Scientist: The target is a BrnT family toxin from Acetobacteraceae: MDIEWDEAKRRSNIAKHGLDFIDADLIFLGEHKIAQARTVSCEERWLATGMIHGLRAAVIFTMRGQTVRIISLRRSRHGE
The starting nanobody, numbered sequentially, is: QVQLQESGGGLVQAGGSLRLSCAASGRSLSDLTVAWFRQTPGKEREFVAAIRAGDDLTLYADSVKGRLTISRGNAKNTVSLQMNVLKPDDTAVYYCAARVATDNSIKTYWGQGTQVTVSS

Folding the sequences together gives this model.
Amino acid sequence: MDIEWDEAKRRSNIAKHGLDFIDADLIFLGEHKIAQARTVSCEERWLATGMIHGLRAAVIFTMRGQTVRIISLRRSRHGE
Amino acid sequence: QVQLQESGGGLVQAGGSLRLSCAASGRSLSDLTVAWFRQTPGKEREFVAAIRAGDDLTLYADSVKGRLTISRGNAKNTVSLQMNVLKPDDTAVYYCAARVATDNSIKTYWGQGTQVTVSS
Repeated sequence: MDIEWDEAKRRSNIAKHGLDFIDADLIFLGEHKIAQARTVSCEERWLATGMIHGLRAAVIFTMRGQTVRIISLRRSRHGE
Repeated sequence: QVQLQESGGGLVQAGGSLRLSCAASGRSLSDLTVAWFRQTPGKEREFVAAIRAGDDLTLYADSVKGRLTISRGNAKNTVSLQMNVLKPDDTAVYYCAARVATDNSIKTYWGQGTQVTVSS
């Protein structure tokens, strides 16, 4: 499963959350749980939770064909 | 482009061991994240293990923790999967995958697969 992102969003995500989109690969390659997130502008969003460097993290993404497009990457919230 | 060749599959009795190997041609694996997946007929490919580029952080599916070990053979441009205490449920085609990061993406290159069959 290929992954893509907007480079400017990758940089801003690092500045805001301290997490790099490249590391979201650890979530998708490992065991993770996927839940449907809120649809935005007729585009379904999904949330995957897993571990990055010992931290529970959540990646928010949409599907572009069979490619994952990363929207944001943050630490997991309670109940995720 | 990277081309991958798996080897080391075969038939083994339950409780036995196998060592799978993934070799790259045309490119070193030492700077790439490499993963193993497995697939049984009628099911989607299942994640097994990964070793990350740079720091060699390893990840394992819960179903294989403590039994399988992924390692990197940098001198031989290979990644290996040591499989111990094999169970019939481990029977599958095992695929090696190399993950290549670009400026704004990660692309996956797959090998052809090697069959592992575990008999009781």
All structures and binding effects here are model predictions, so experiments might disagree.

The first mutant combines T102->N, S105->N, I106->R and K107->R in the binder's CDR3. T102 grazes target W5, S105 rests on E4, and K107 forms a salt bridge with D2. I106 pairs backbones with I3 and packs against I3, W5 and D25. What happens to affinity?

Colleague: Predicted affinity drops sharply, and no reliable pose emerges. Arginine may suit I106's largely hydrophobic site poorly, but four simultaneous replacements obscure the cause.

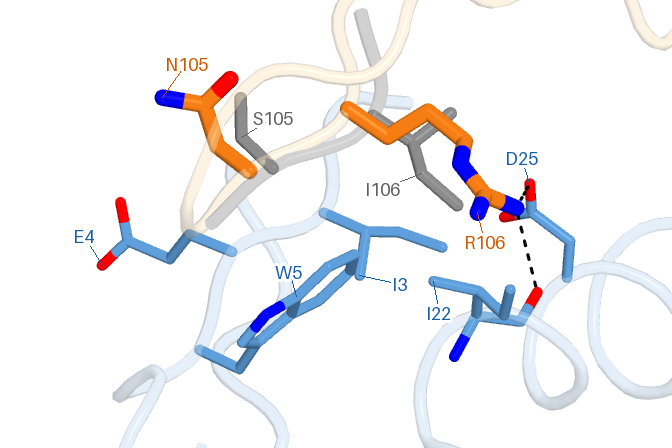
I106->R and S105->N near target I3, E4 and W5, with old side chains gray, new ones orange and target residues blue. The close-ups each come from a single predicted structure, whose polar contacts are dashed; only those that persist from model to model count as bonds in the text.

Scientist: In CDR2, R52 salt-bridges target D23, packs on L26 and hydrogen-bonds to H53. Does R52->D, with S105->M beside target E4, hurt or help?

Colleague: It hurts predicted binding. M105 still touches E4, and D52 keeps the L26 and H53 contacts, but now puts negative charge near D23, probably causing repulsion.

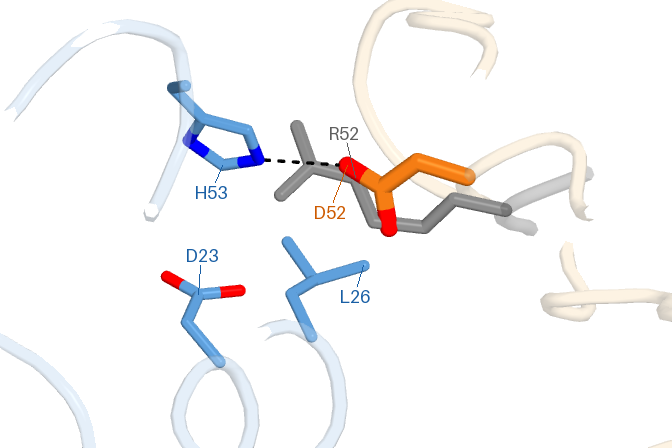
R52->D with target D23, L26 and H53.

Scientist: With those same starting contacts, does the R52->A, S105->G mutant gain or lose affinity?

Colleague: It gains predicted affinity and becomes the parent sequence. Both new residues hardly touch the target, while binder T108 gains a hydrogen bond to target D2 and K107 loses its salt bridge. The contacts don't explain the gain well; smaller residues may let the loops settle.

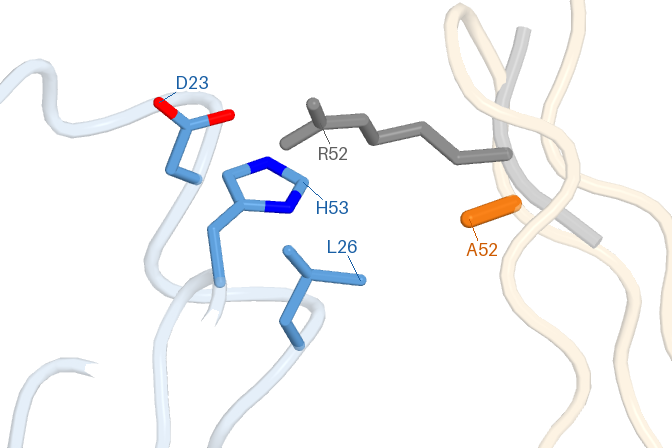
R52->A with target D23, L26 and H53.

Scientist: D103 brushes target W5 and E7, and I106 sits against I3, W5 and D25. Do D103->Y and I106->V make the binder stick better?

Colleague: No, modelled binding worsens. Y103 packs on target E7 and V106 keeps the backbone pairing, but its D25 contact goes, as does T108's new hydrogen bond. Valine may be too short here.

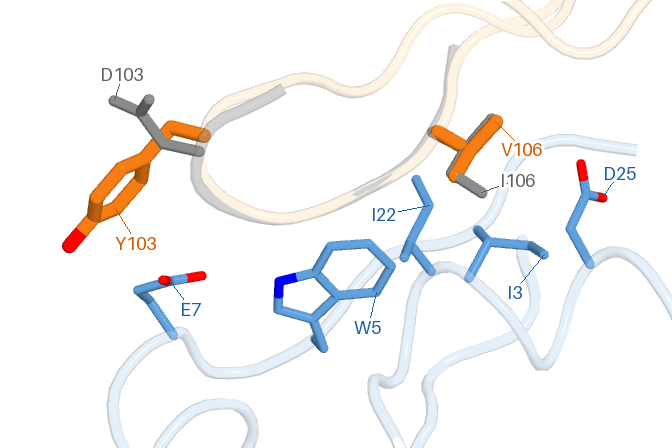
I106->V and D103->Y near target I3, W5, E7 and D25.

Scientist: What's the verdict on A53->R, D55->N, L57->E and N104->T? Binder A53 and L57 make no lasting contact, D55 hydrogen-bonds to target H53, and N104 packs and pairs backbones with W5.

Colleague: Favourable: predicted binding improves, so all four join the parent sequence. Binder R53 packs on target I22 and salt-bridges D23, while E57 hydrogen-bonds to target H53's side chain and backbone. N55 and T104 preserve the earlier hydrogen bonds. Putting two idle positions to work probably helps, though no replacement is isolated.

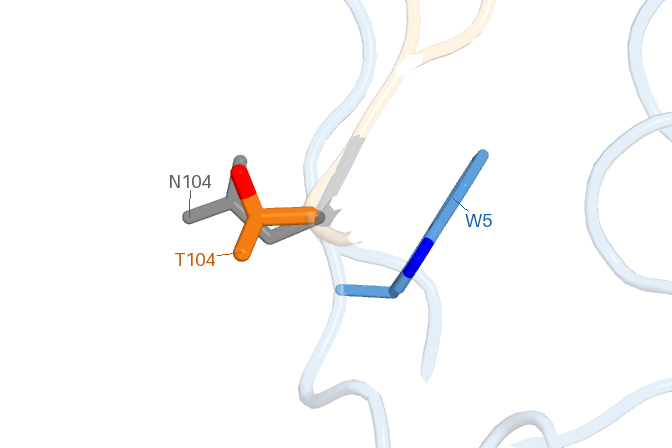
N104->T beside target W5.

Scientist: Binder R53 now contacts target I22 and D23, and D103 makes a backbone hydrogen bond with W5. What do R53->Y and D103->K do to affinity?

Colleague: They leave predicted affinity about unchanged, and the parent sequence stays. Y53 still packs on I22 and hydrogen-bonds to D23, perhaps standing in for the salt bridge. K103 keeps the W5 bond.

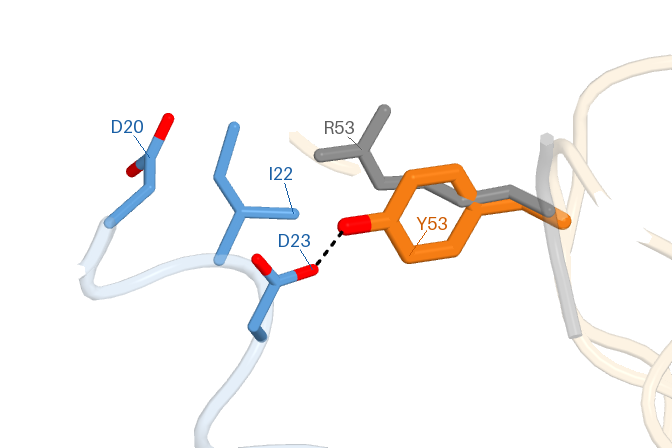
R53->Y with target D20, I22 and D23.

Scientist: In CDR3, R99 bonds to target M1's backbone and salt-bridges D25, while T102 skims W5. Do R99->N and T102->S hurt or help?

Colleague: They help greatly in the prediction, giving a new parent sequence. N99 hydrogen-bonds to D25, and S102 makes only light contact. Binder R53 leaves target D23 to salt-bridge D25 and bond to I22's backbone. Shortening residue 99 plausibly frees D25 for that arginine.

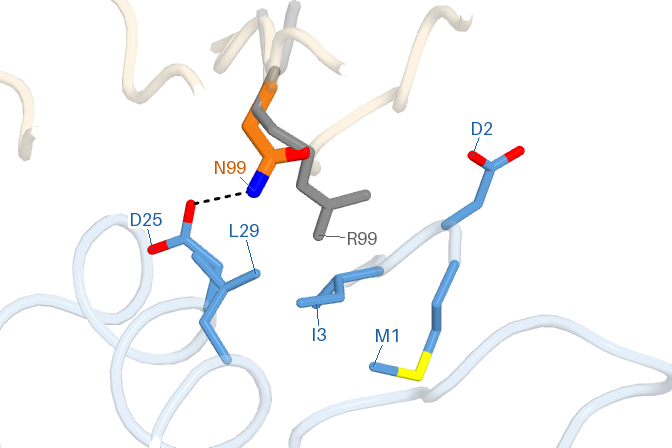
R99->N with target M1, D2 and D25.

Scientist: Does a mutant with R53->L, E57->N, S102->R and K107->R gain or lose affinity? R53 holds target I22 and D25, E57 holds H53, S102 grazes W5 and I22, and K107 again salt-bridges D2.

Colleague: It loses much of its predicted affinity and has no dependable pose. Leucine cannot reproduce R53's polar contacts, a likely cost, but any of the four could contribute.

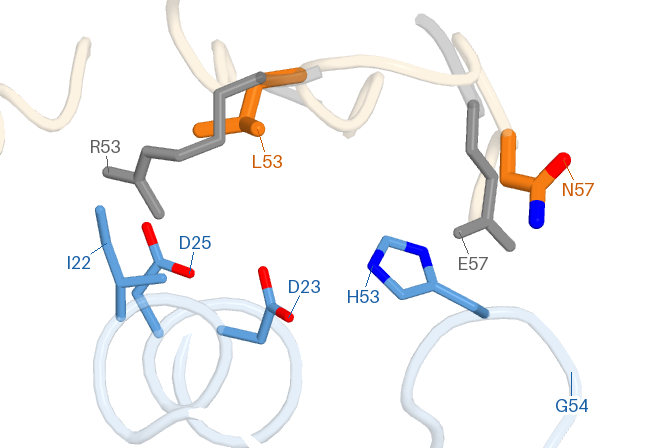
R53->L and E57->N near target I22, D25 and H53.

Scientist: A35 in CDR1 just reaches target L29, and A52 now packs on L26. Do A35->G and A52->V make it stick better?

Colleague: No, predicted binding is weaker. G35 loses its contact. V52 still meets L26, but E57's bond to target H53's backbone disappears. Valine may nudge CDR2 out of place, or glycine may loosen the fold.

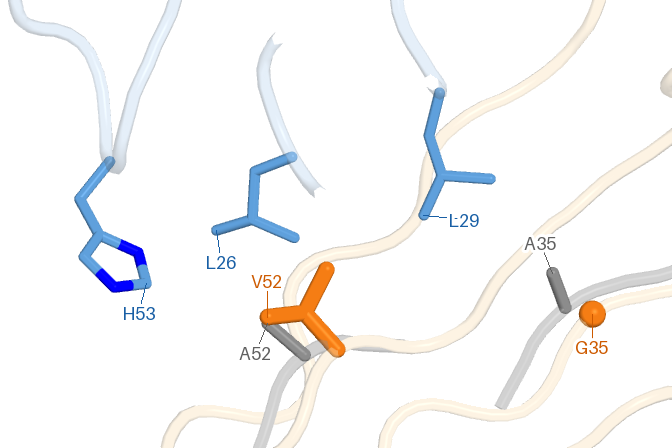
A52->V and A35->G with target L26, L29 and H53.

Scientist: What's the verdict on R53->N with T108->L? R53 engages target I22 and D25, while T108 hydrogen-bonds to M1's backbone and, through a backbone bond, to D2.

Colleague: Strongly unfavourable, with much weaker predicted binding. N53 scarcely reaches I22 and D23, and L108 keeps only the D2 bond. Asparagine probably lacks the reach, and leucine lacks the hydroxyl that could hold M1.

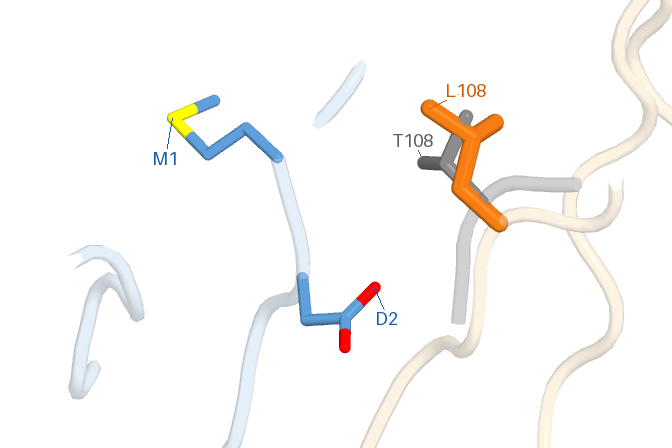
T108->L with target M1 and D2.

Scientist: What do N99->R, D103->G, T104->S and G105->S do to affinity? N99 bonds to target D25, D103 and T104 make backbone bonds with W5, D103 also touches E7, and G105 skims I3 through W5.

Colleague: They lower predicted affinity substantially. S104 adds W5 contacts and S105 touches E4, but G103 loses its W5 bond. R99 reclaims target D25, and binder R53 shifts to D20 and D23. That supports the idea that the two arginines compete, although other losses may matter.

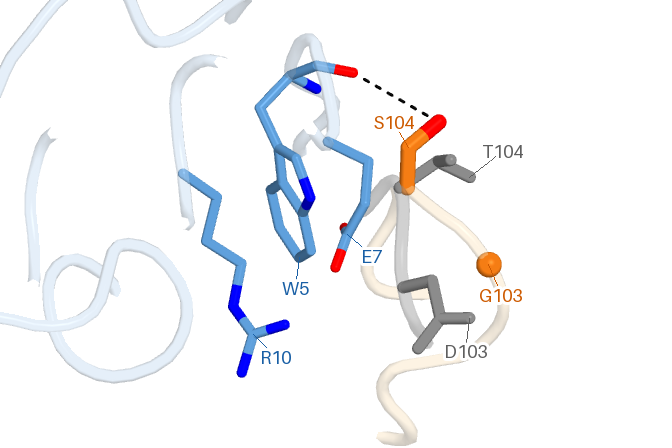
T104->S and D103->G with target W5, E7 and R10.

Scientist: S102 lightly touches target W5 and I22, and T108 holds M1 and D2. Do S102->W and T108->R hurt or help?

Colleague: They hurt predicted binding badly. W102 hardly contacts W5 despite its bulk. R108 gives up both hydrogen bonds to salt-bridge target D25, and binder R53 again moves to D20 and D23. A rival arginine may cost more than it brings.

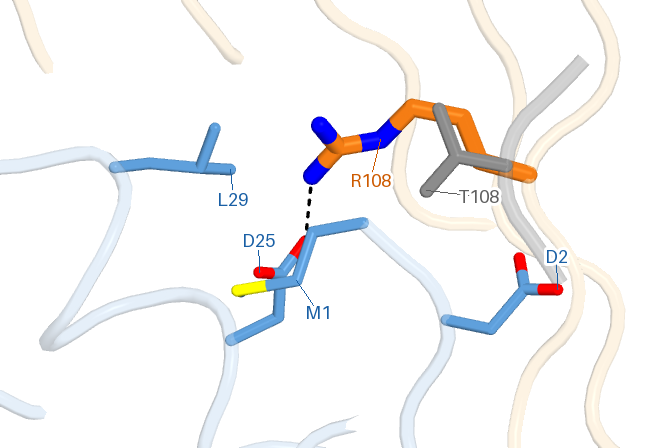
T108->R with target M1, D2 and D25.

Scientist: E57 packs and hydrogen-bonds against target H53, while G105 brushes I3 through W5. Does the E57->P, G105->S mutant gain or lose affinity?

Colleague: It loses affinity in the model. S105 adds nothing apparent, and P57 only grazes target L26 and H53. N55 also releases H53, and binder R53 leaves D25. Proline cannot replace glutamate's hydrogen bonds and may reshape CDR2.

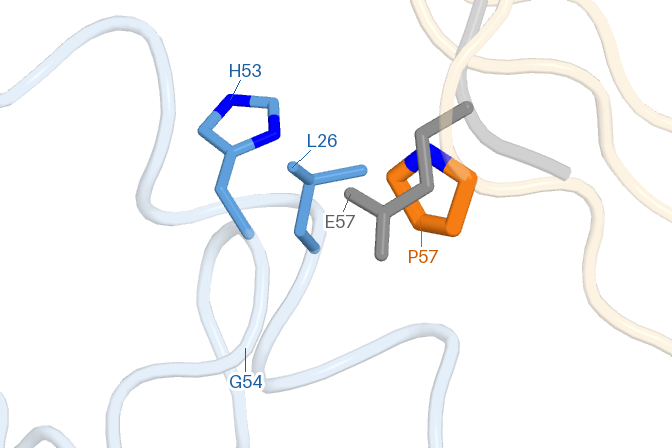
E57->P with target L26, H53 and G54.

Scientist: T33 in CDR1 skims target D25, L26 and L29. D103 bonds to W5 and packs on the like-charged E7. Do T33->S and D103->T make it stick better?

Colleague: No, predicted binding is far worse. T103 keeps both contacts and removes the charge conflict, while S33 loses just a faint touch on L29. The contacts don't account for so large a drop.

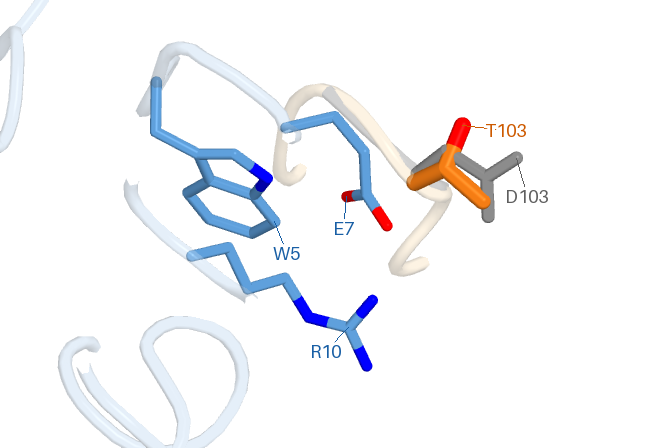
D103->T with target W5, E7 and R10.

Scientist: What's the verdict on A50->W, G105->R, I106->F and K107->E? A50 in CDR2 grazes target L29, G105 skims I3 through W5, I106 packs on I3, W5, I22 and D25, and K107 salt-bridges D2.

Colleague: Very unfavourable for predicted binding. W50 packs on target L26 and L29, and R105 salt-bridges D2, but F106 loses I22 and E107 brings negative charge beside D2. Repulsion and crowding may outweigh the added contacts.

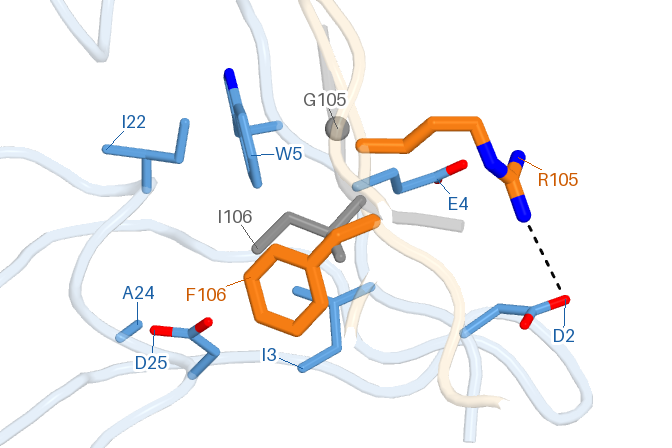
I106->F and G105->R near target D2, I3, W5 and I22.

Scientist: N55 hydrogen-bonds to target H53, and D103 contacts W5 and E7. What do N55->G and D103->E do to affinity?

Colleague: Predicted affinity stays roughly level, so the parent sequence stands. G55 loses its contact, and E103 keeps only the W5 bond. N55's bond may be dispensable, or less repulsion from E7 may offset its loss.

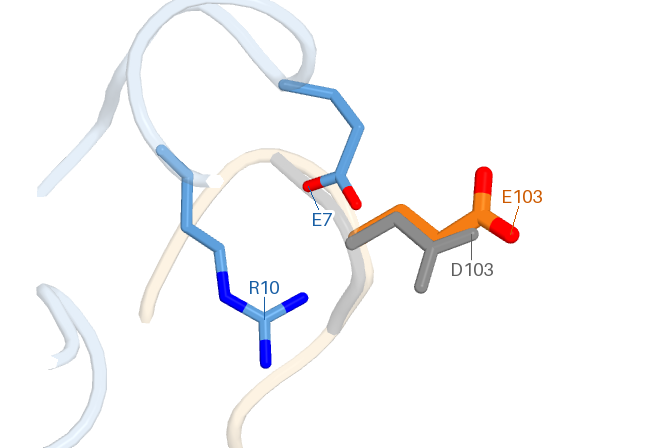
D103->E with target E7 and R10.

Scientist: Which design comes out best overall?

Colleague: The one carrying R52->A, A53->R, D55->N, L57->E, R99->N, T102->S, N104->T and S105->G. It has a confident modelled interface and far better predicted binding than the start: QVQLQESGGGLVQAGGSLRLSCAASGRSLSDLTVAWFRQTPGKEREFVAAIARGNDETLYADSVKGRLTISRGNAKNTVSLQMNVLKPDDTAVYYCAANVASDTGIKTYWGQGTQVTVSS

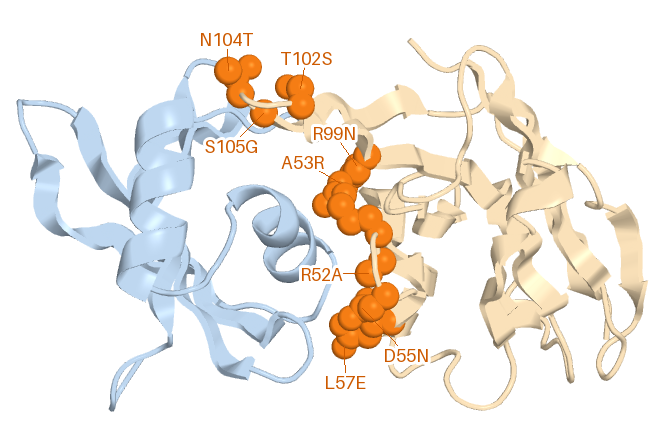
The final complex, with the target pale blue, the binder pale orange and changed side chains as orange spheres.

Scientist: What does this target want from a binder?

Colleague: Bearing in mind that replacements come in groups, the predictions favor a CDR3 that pairs backbones with target I3 and W5 through binder 106 and 104. They favor isoleucine packing at 106, lysine at 107 facing target D2, threonine at 108 holding M1, and small residues at 102 and 105.

They also favor binder R53 reaching target D25 alongside the short, neutral N99, glutamate at 57 for target H53, and alanine at 52 against L26. Framework F37 and F47 cover target L29. Positions 55 and 103 tolerate some change.

The predictions argue against rival arginines at 99 or 108, acidic residues at 52 or 107 facing target aspartates, and bulk added merely to make more contacts.